User: How does this starting nanobody sit on its target, a CRISPR-associated protein from Bacillota?

Target: MERCFLNHTNHPSDRWGKEQMRAASSYGVVEDLPFPAVLPGWTTEQVDALAAAYAARILDREPAAVLCQGESCYVFSLVTRLKAAGIPVLAACSERRVREREDEAGNIIRESQFCFVQFRGY

Starting nanobody: QVQLQESGGGLVQAGGSLRLSCAASGRTDDIYRMGWFRQAPGKEREFVAAVVVVIGLTYNADSVKGRFTISRDNAKNTVSLQMNSLKPEDTAVYYCAADLSGSRDEEEWDYWGQGTQVTVSS

The two are predicted to dock like this:
Amino acid sequence: MERCFLNHTNHPSDRWGKEQMRAASSYGVVEDLPFPAVLPGWTTEQVDALAAAYAARILDREPAAVLCQGESCYVFSLVTRLKAAGIPVLAACSERRVREREDEAGNIIRESQFCFVQFRGY
Amino acid sequence: QVQLQESGGGLVQAGGSLRLSCAASGRTDDIYRMGWFRQAPGKEREFVAAVVVVIGLTYNADSVKGRFTISRDNAKNTVSLQMNSLKPEDTAVYYCAADLSGSRDEEEWDYWGQGTQVTVSS
């Protein structure tokens, strides 16, 4: 059985930098499971039911680790369920860096960018 | 690739009822939610109702609560919108839409039908 690193975030793995991809690949083959939309008007019970459904789906895949970040109530419920089942669950830790670049017209643009540092366990 | 085909639109008297249907075809296994939006002349497209496929959770815009009911036939990947107590203000083109995941911009779902006209006469 080929183990996977399951990306359960709003950031598709094909857009990750090399450092993040290398870190994730040390756990297994990277697979994306897109993070579900969790609407602010939904109740605690509804969000918990969604987390339970996704937990069951994730457990069936038997991942080596799960990267999970997003809406707080869903994340808490999901992480609690996955950890209880013995699945390592991680968050990506990043730091904000300001950098300058030149656009097509030669203008200098200052922008902030989040740079991956490490995965940290929940 | 998901294709969506609406049916059931038409002309109806105020206070009447109409049932819209939408069939999804193609790669439907990953559909997270299906739903209905509408656009009246001169107005922006607005959300009407949706169902989250995996848990069967339905939710409606406030303007149609108690009058419109969304339902899903899992075996056929079909959603229906039962519209009761119709008002002239419900006149619009109704679009079926599908969202494969929550990782996309919350303002735009992934697939859209061509729309079906609903006209409510006074």
């Amino acid at each position: 059985m080929e183990r996977c690193f399951l990306n359960h975030t709003n950031h598709p793995s094909d857009r990750w930098g090399k450092e993040q991809m290398r870190a994730a690949s040390s756990y297994g083959v990277v697979e994306d499971l897109p993070f579900p939309a969790v609407l602010p008007g939904w109740t605690t019970e509804q969000v918990d039911a969604l987390a339970a459904a996704y937990a069951a789906r994730i457990l069936d895949r038997e991942p080596a680790a799960v990267l999970c970040q997003g809406e707080s109530c869903y994340v808490f419920s999901l992480v609690t369920r996955l950890k209880a089942a013995g699945i390592p669950v991680l968050a990506a830790c990043s730091e904000r860096r300001v950098r300058e670049r030149e656009d097509e017209a030669g203008n200098i643009i200052r922008e902030s960018q989040f740079c991956f540092v490490q995965f940290r366990g929940y | 690739q998901v294709q969506l085909q609406e049916s059931g639109g038409g002309l109806v008297q105020a206070g009447g009822s109409l049932r819209l249907s939408c069939a999804a075809s193609g790669r439907t296994d990953d559909i997270y939610r299906m739903g209905w939006f509408r656009q009246a002349p001169g107005k922006e497209r607005e959300f009407v109702a949706a169902v989250v496929v995996v848990i069967g959770l339905t939710y409606n815009a406030d303007s149609v609560k108690g009058r419109f009911t969304i339902s899903r036939d899992n075996a056929k990947n079909t959603v229906s919108l039962q519209m009761n107590s119709l008002k002239p203000e419900d006149t619009a083109v109704y679009y079926c839409a599908a969202d494969l995941s929550g990782s996309r911009d919350e303002e735009e779902w992934d697939y859209w039908g061509q729309g079906t006209q609903v006209t409510v006469s006074s």

Reply: Every structure and outcome here is predicted, and none is measured. Numbering runs sequentially along each chain, without an antibody scheme.

The binder's CDR2 covers a largely hydrophobic patch: V52, L57 and Y59 gather around target W42, with L57 also reaching target Q46 and Y59 target L39. Binder V54 and I55 rest against a target helix, at A53 and L50 respectively. In CDR1, Y32 lies against target P36 and A37 and hydrogen-bonds to the A37 backbone. In CDR3, S101 meets target P34, S103 meets target N10, and G102 makes a backbone-to-backbone hydrogen bond with target F35. This design is the template until a candidate improves on it.

User: Is it true, as my colleague thinks, that V52L/S103M binds more poorly than the template?

Reply: Yes, it is predicted to bind far more poorly. Binder V52 and S103 touch target W42 and N10, and with both enlarged, the candidate cannot be placed reliably. Crowding is plausible, but neither mutation can be singled out.

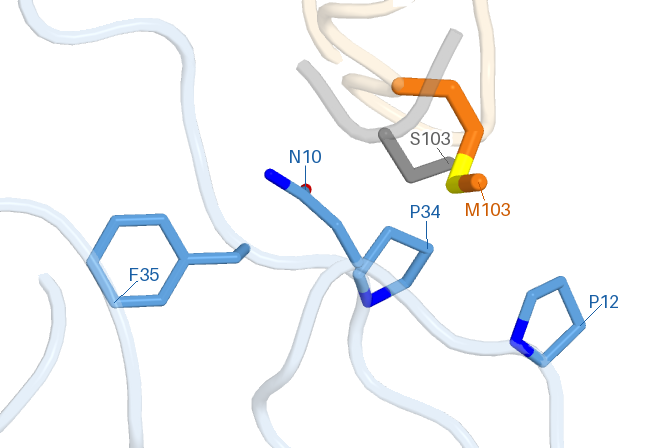
Binder S103M is shown with target N10, P12, P34 and F35, with the old side chain gray, the new one orange and target residues blue. Dashes in these pictures mark polar contacts in a single prediction; the text goes by what most predictions agree on, which may be fewer bonds.

User: Is Y32M/S101F an upgrade?

Reply: No, a large predicted downgrade, with no dependable binding geometry. Methionine lacks the ring and hydroxyl that binder Y32 offers target P36 and A37, while phenylalanine puts bulk where a small serine meets target P34. Either could contribute.

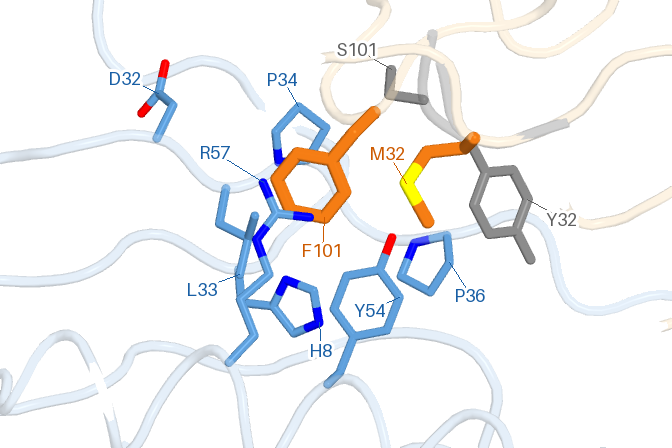
Binder Y32M/S101F is laid onto the template's pose, with target P34, P36, Y54 and R57.

User: Is L57A/D105S expected to increase affinity?

Reply: No, a large decrease is expected, and the new contacts are uncertain. Binder L57 leans on target W42 and Q46, whereas D105 in CDR3 has no lasting partner. That makes the shortened leucine the likelier cause, though this pair cannot establish it.

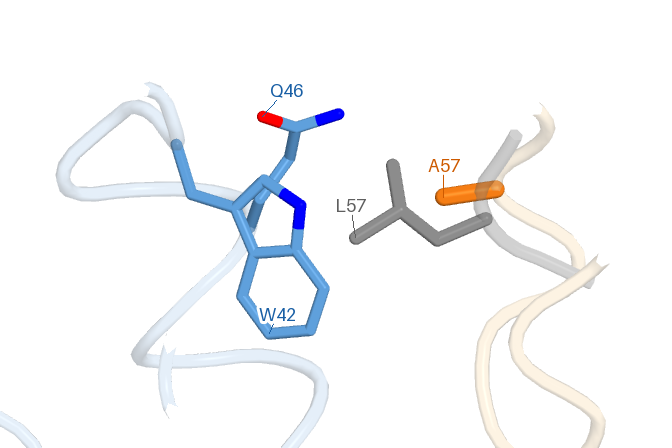
Binder L57A is shown with target W42 and Q46.

User: Is the nanobody a worse binder after I55M?

Reply: Yes, it is predicted to bind much worse. Binder I55 sits against L50 on the target helix, and the methionine candidate finds no clear placement. Both side chains are hydrophobic, so isoleucine's branched, less flexible shape may be what matters.

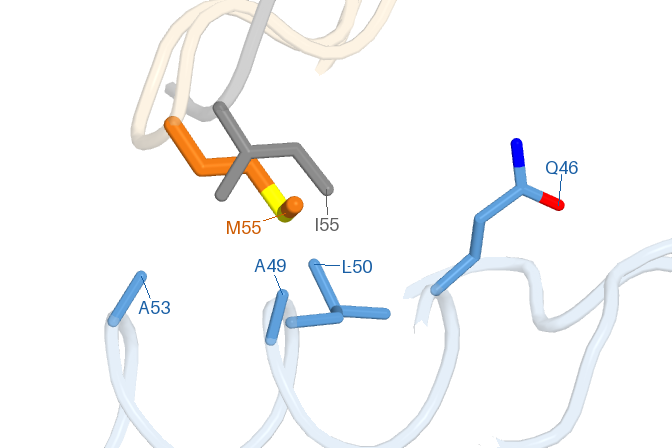
Binder I55M is shown with target Q46, A49, L50 and A53.

User: Would Y59R/S101A hurt how the binder sticks?

Reply: Yes, it is predicted to hurt badly, leaving the pose unresolved. Arginine brings charge to where binder Y59 covers the hydrophobic target residues L39 and W42, and alanine removes a hydroxyl near target P34. The first looks harsher, but their effects are not separated.

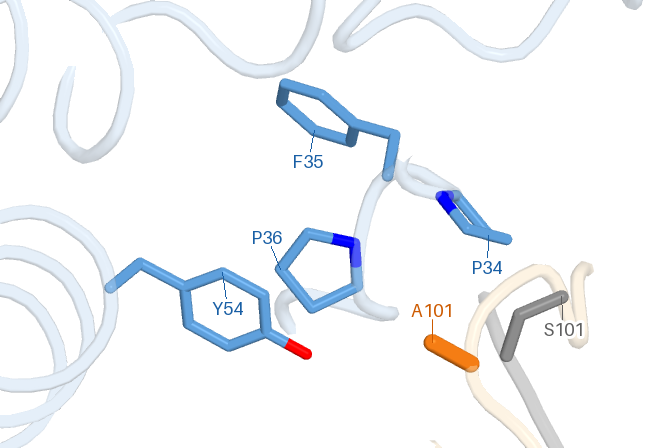
Binder S101A is shown with target P34, F35, P36 and Y54.

User: If L57A were the only difference from the template, would binding remain the same?

Reply: No, predicted binding falls sharply, with no trustworthy pose, so this mutation is damaging even without D105S. Alanine is probably too short to cover target W42 and Q46 as leucine does.

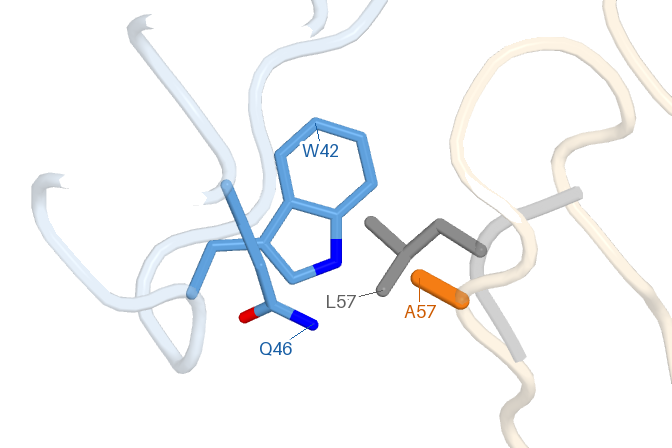
Binder L57A appears beside target W42 and Q46.

User: My colleague thinks Y32M alone binds more poorly than the template. What is your opinion?

Reply: The prediction agrees, by a wide margin. Binder Y32 both touches target P36 and A37 and hydrogen-bonds to the A37 backbone. Methionine's own contacts are unresolved, but its side chain is unlikely to replace that bond.

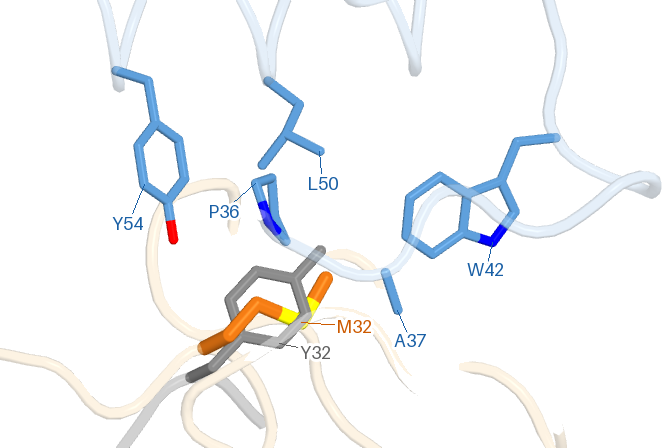
Binder Y32M is shown with target P36, A37, W42, L50 and Y54.

User: Is Y32W an upgrade?

Reply: No, it is modelled as a steep downgrade, without a settled pose. An aromatic ring alone seems insufficient beside target P36 and A37. Tryptophan is bulkier than tyrosine and holds its polar group elsewhere, which may spoil the fit.

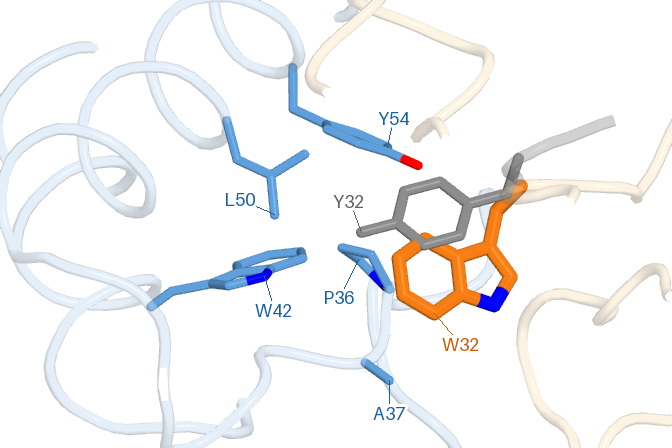
Binder Y32W is shown with target P36, A37, W42, L50 and Y54.

User: Is R33M expected to increase affinity?

Reply: No, a large drop is expected. Binder R33 in CDR1 only grazes target A37 and L39, yet with uncharged methionine there, the nanobody has no reliable placement. Such light contacts do not explain the loss.

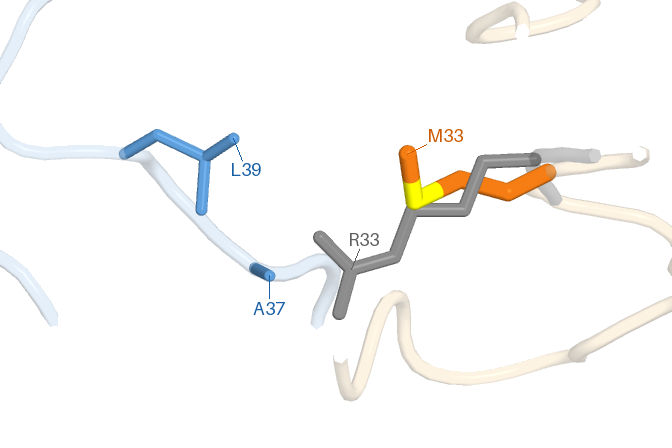
Binder R33M is shown with target A37 and L39.

User: Is the binder worse after Y32M/I55L?

Reply: Yes, far worse in the prediction, and its position is uncertain. The mutations alter the residues facing target P36, A37 and L50. Since Y32M is already very costly alone, this says little about leucine at binder position 55.

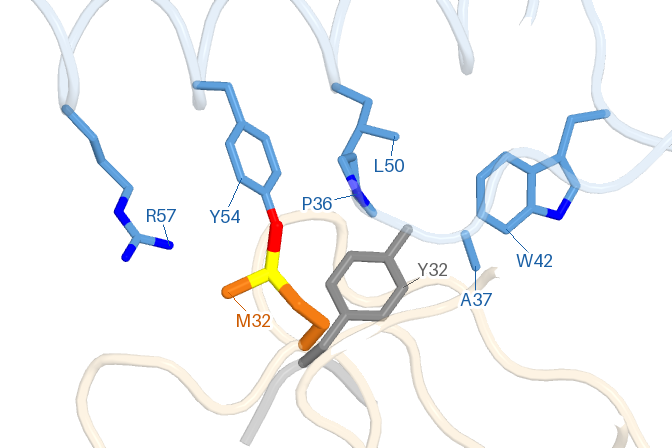
Binder Y32M is shown with target P36, A37, W42, L50, Y54 and R57.

User: Would R33K hurt binding?

Reply: Yes, it is predicted to hurt greatly, with no clear pose. Lysine keeps the positive charge, so charge alone appears insufficient. Arginine's reach or hydrogen-bonding pattern may matter, though its faint contact with target A37 and L39 does not show how.

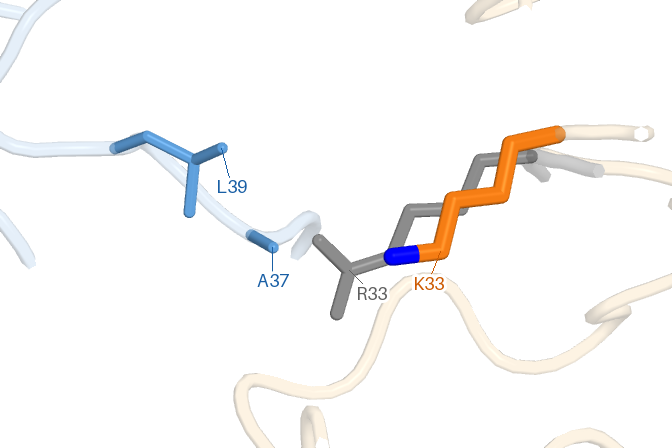
Binder R33K is shown with target A37 and L39.

User: With V54I/L57T as the only changes, would binding stay the same?

Reply: No, it is expected to decrease. Isoleucine adds bulk facing target A53, while threonine offers target W42 and Q46 a shorter, more polar side chain. The new contacts are uncertain; L57A makes the threonine suspect, but neither mutation is isolated.

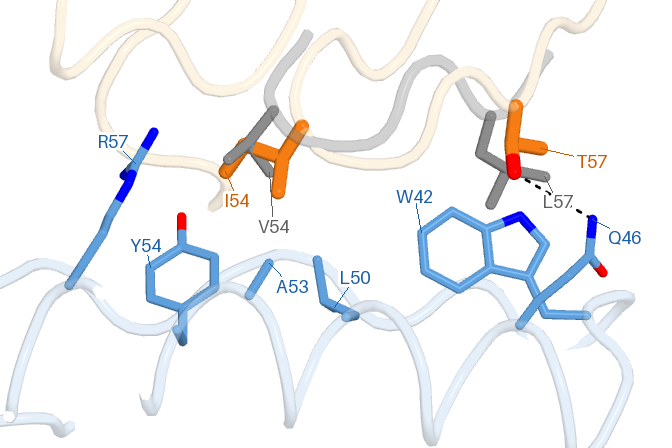
Binder V54I/L57T is shown with target W42, Q46, L50, A53, Y54 and R57.

User: Does V54D/G102V bind more poorly, as my colleague thinks?

Reply: Yes, predicted binding is weaker, and the pose is unresolved. Aspartate puts a charge where binder V54 meets nonpolar target A53. Valine restricts the backbone where binder G102 hydrogen-bonds to target F35. Either might account for the loss.

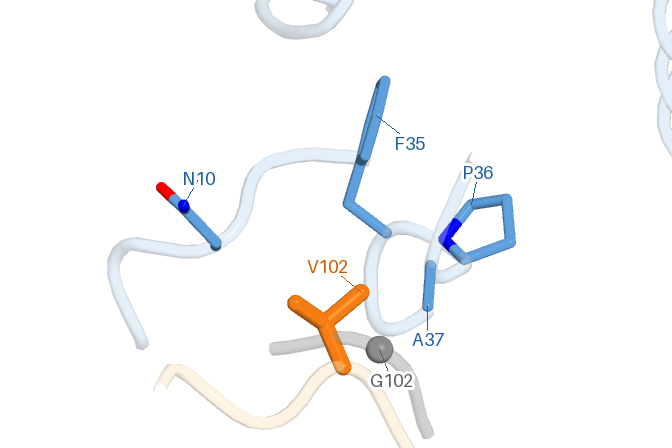
Binder G102V is shown with target N10, F35, P36 and A37.

User: Is V54L an upgrade?

Reply: Yes, a predicted upgrade. Valine touches target A53, while leucine keeps that contact and also reaches target Y54. Its extra length probably buries more hydrophobic surface along the helix. This candidate becomes the template.

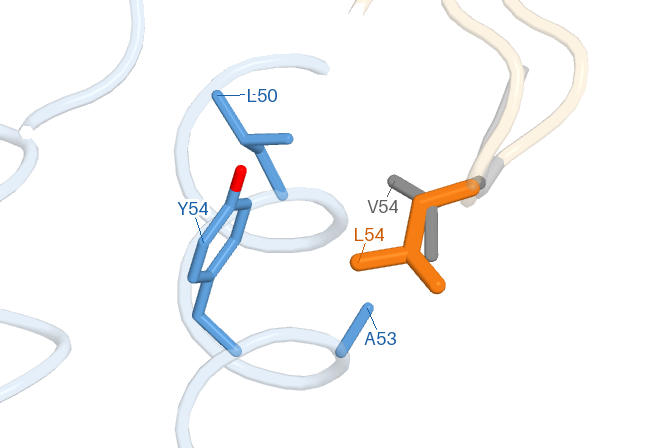
Binder V54L is shown with target L50, A53 and Y54.

User: Is Y32F expected to increase affinity over this new template?

Reply: No, a decrease is expected. Phenylalanine still lies against target P36 and A37 and adds target L50 and Y54, but the hydrogen bond to the A37 backbone disappears. The added nonpolar contact apparently fails to make up for it, and the template keeps Y32.

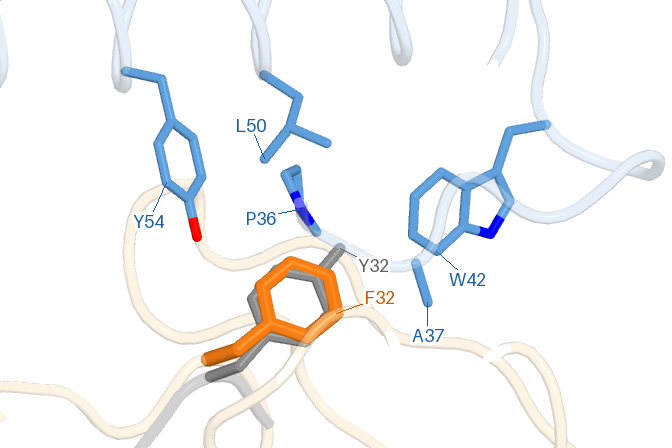
Binder Y32F is shown with target P36, A37, W42, L50 and Y54.

User: Is the binder worse after L54H?

Reply: Yes, it is computed to bind far worse and cannot be positioned with confidence. Histidine's rigid, polar ring probably suits target A53 and Y54 less well than leucine's nonpolar branches. Binder L54 stays.

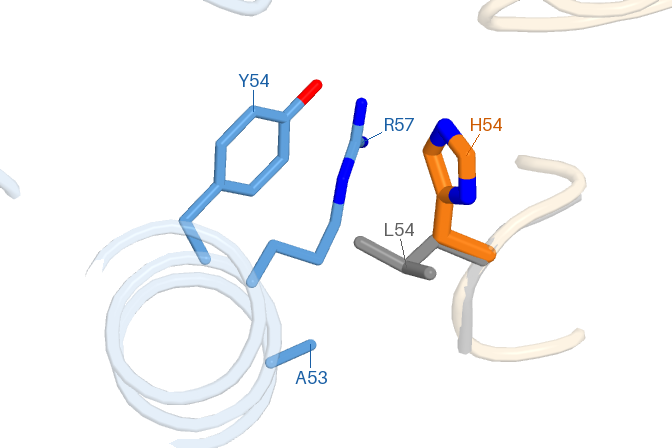
Binder L54H is shown with target A53, Y54 and R57.

User: Would Y32D/S101G hurt how it sticks?

Reply: No, it is actually predicted to help. Binder D32 retains the contact with target P36 and the hydrogen bond to the A37 backbone, and adds a hydrogen bond to target Y54. It no longer nestles against target A37, but binder R33 now does. Binder position 101 only brushes target P34 and F35, both in the template and as glycine.

The polar network is a plausible reason for the gain, but glycine may also change the CDR3 loop's flexibility, so the credit belongs to the pair. Both join V54L in the template.

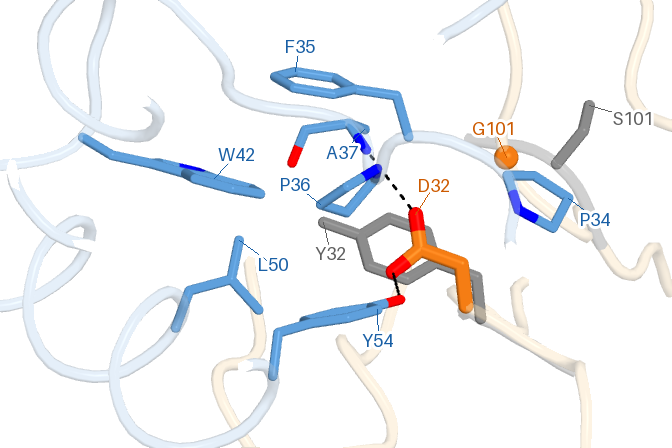
Binder Y32D/S101G is shown with target P34, F35, P36, A37 and Y54.

User: If E106P were the only difference from that template, would binding remain the same?

Reply: Yes, predicted binding is about the same. Binder E106 in CDR3 only skims target A37 and L39, and proline makes no persistent contact, so there seems little to lose. The mutation is not carried forward.

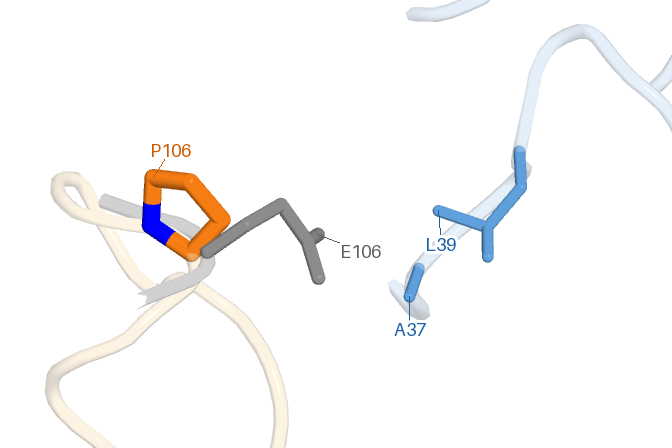
Binder E106P is shown with target A37 and L39.

User: Which design is best overall?

Reply: The one carrying Y32D/V54L/S101G, which is predicted to bind far better than the start, with moderate confidence in its modelled interface.

Final nanobody: QVQLQESGGGLVQAGGSLRLSCAASGRTDDIDRMGWFRQAPGKEREFVAAVVVLIGLTYNADSVKGRFTISRDNAKNTVSLQMNSLKPEDTAVYYCAADLGGSRDEEEWDYWGQGTQVTVSS

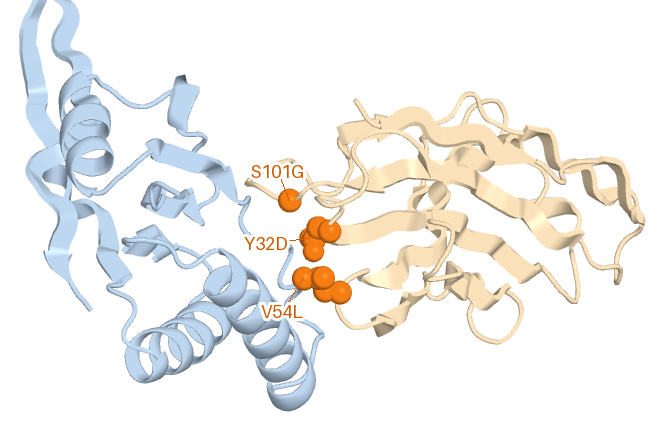
The whole final complex shows the target in pale blue, the binder in pale orange and the side chains that differ from the start as orange spheres.

User: What does this target want from a binder?

Reply: The predictions favor a closely fitted hydrophobic CDR2: binder V52, L57 and Y59 around target W42, I55 against target A49 and L50, and a leucine at 54 reaching target A53 and Y54.

Beside that patch, they favor polar anchors. Binder position 32 does best with a side chain that hydrogen-bonds to the target A37 backbone, as tyrosine and aspartate do, with arginine kept at 33. The best design pairs D32 with G101, and its G102 and S103 hydrogen-bond to target F35 and N10. Target R57 forms a salt bridge with binder D30 and a hydrogen bond with the binder D29 backbone, while binder R104 lies near the like-charged target R15; no candidate probes these last interactions.

The predictions argue against alanine at binder position 57, methionine at 55, histidine at 54, methionine or lysine at 33, and methionine, tryptophan or phenylalanine at 32. Even conservative swaps can be costly here, and extra hydrophobic contact is favored where it fits the target helix without sacrificing a hydrogen bond.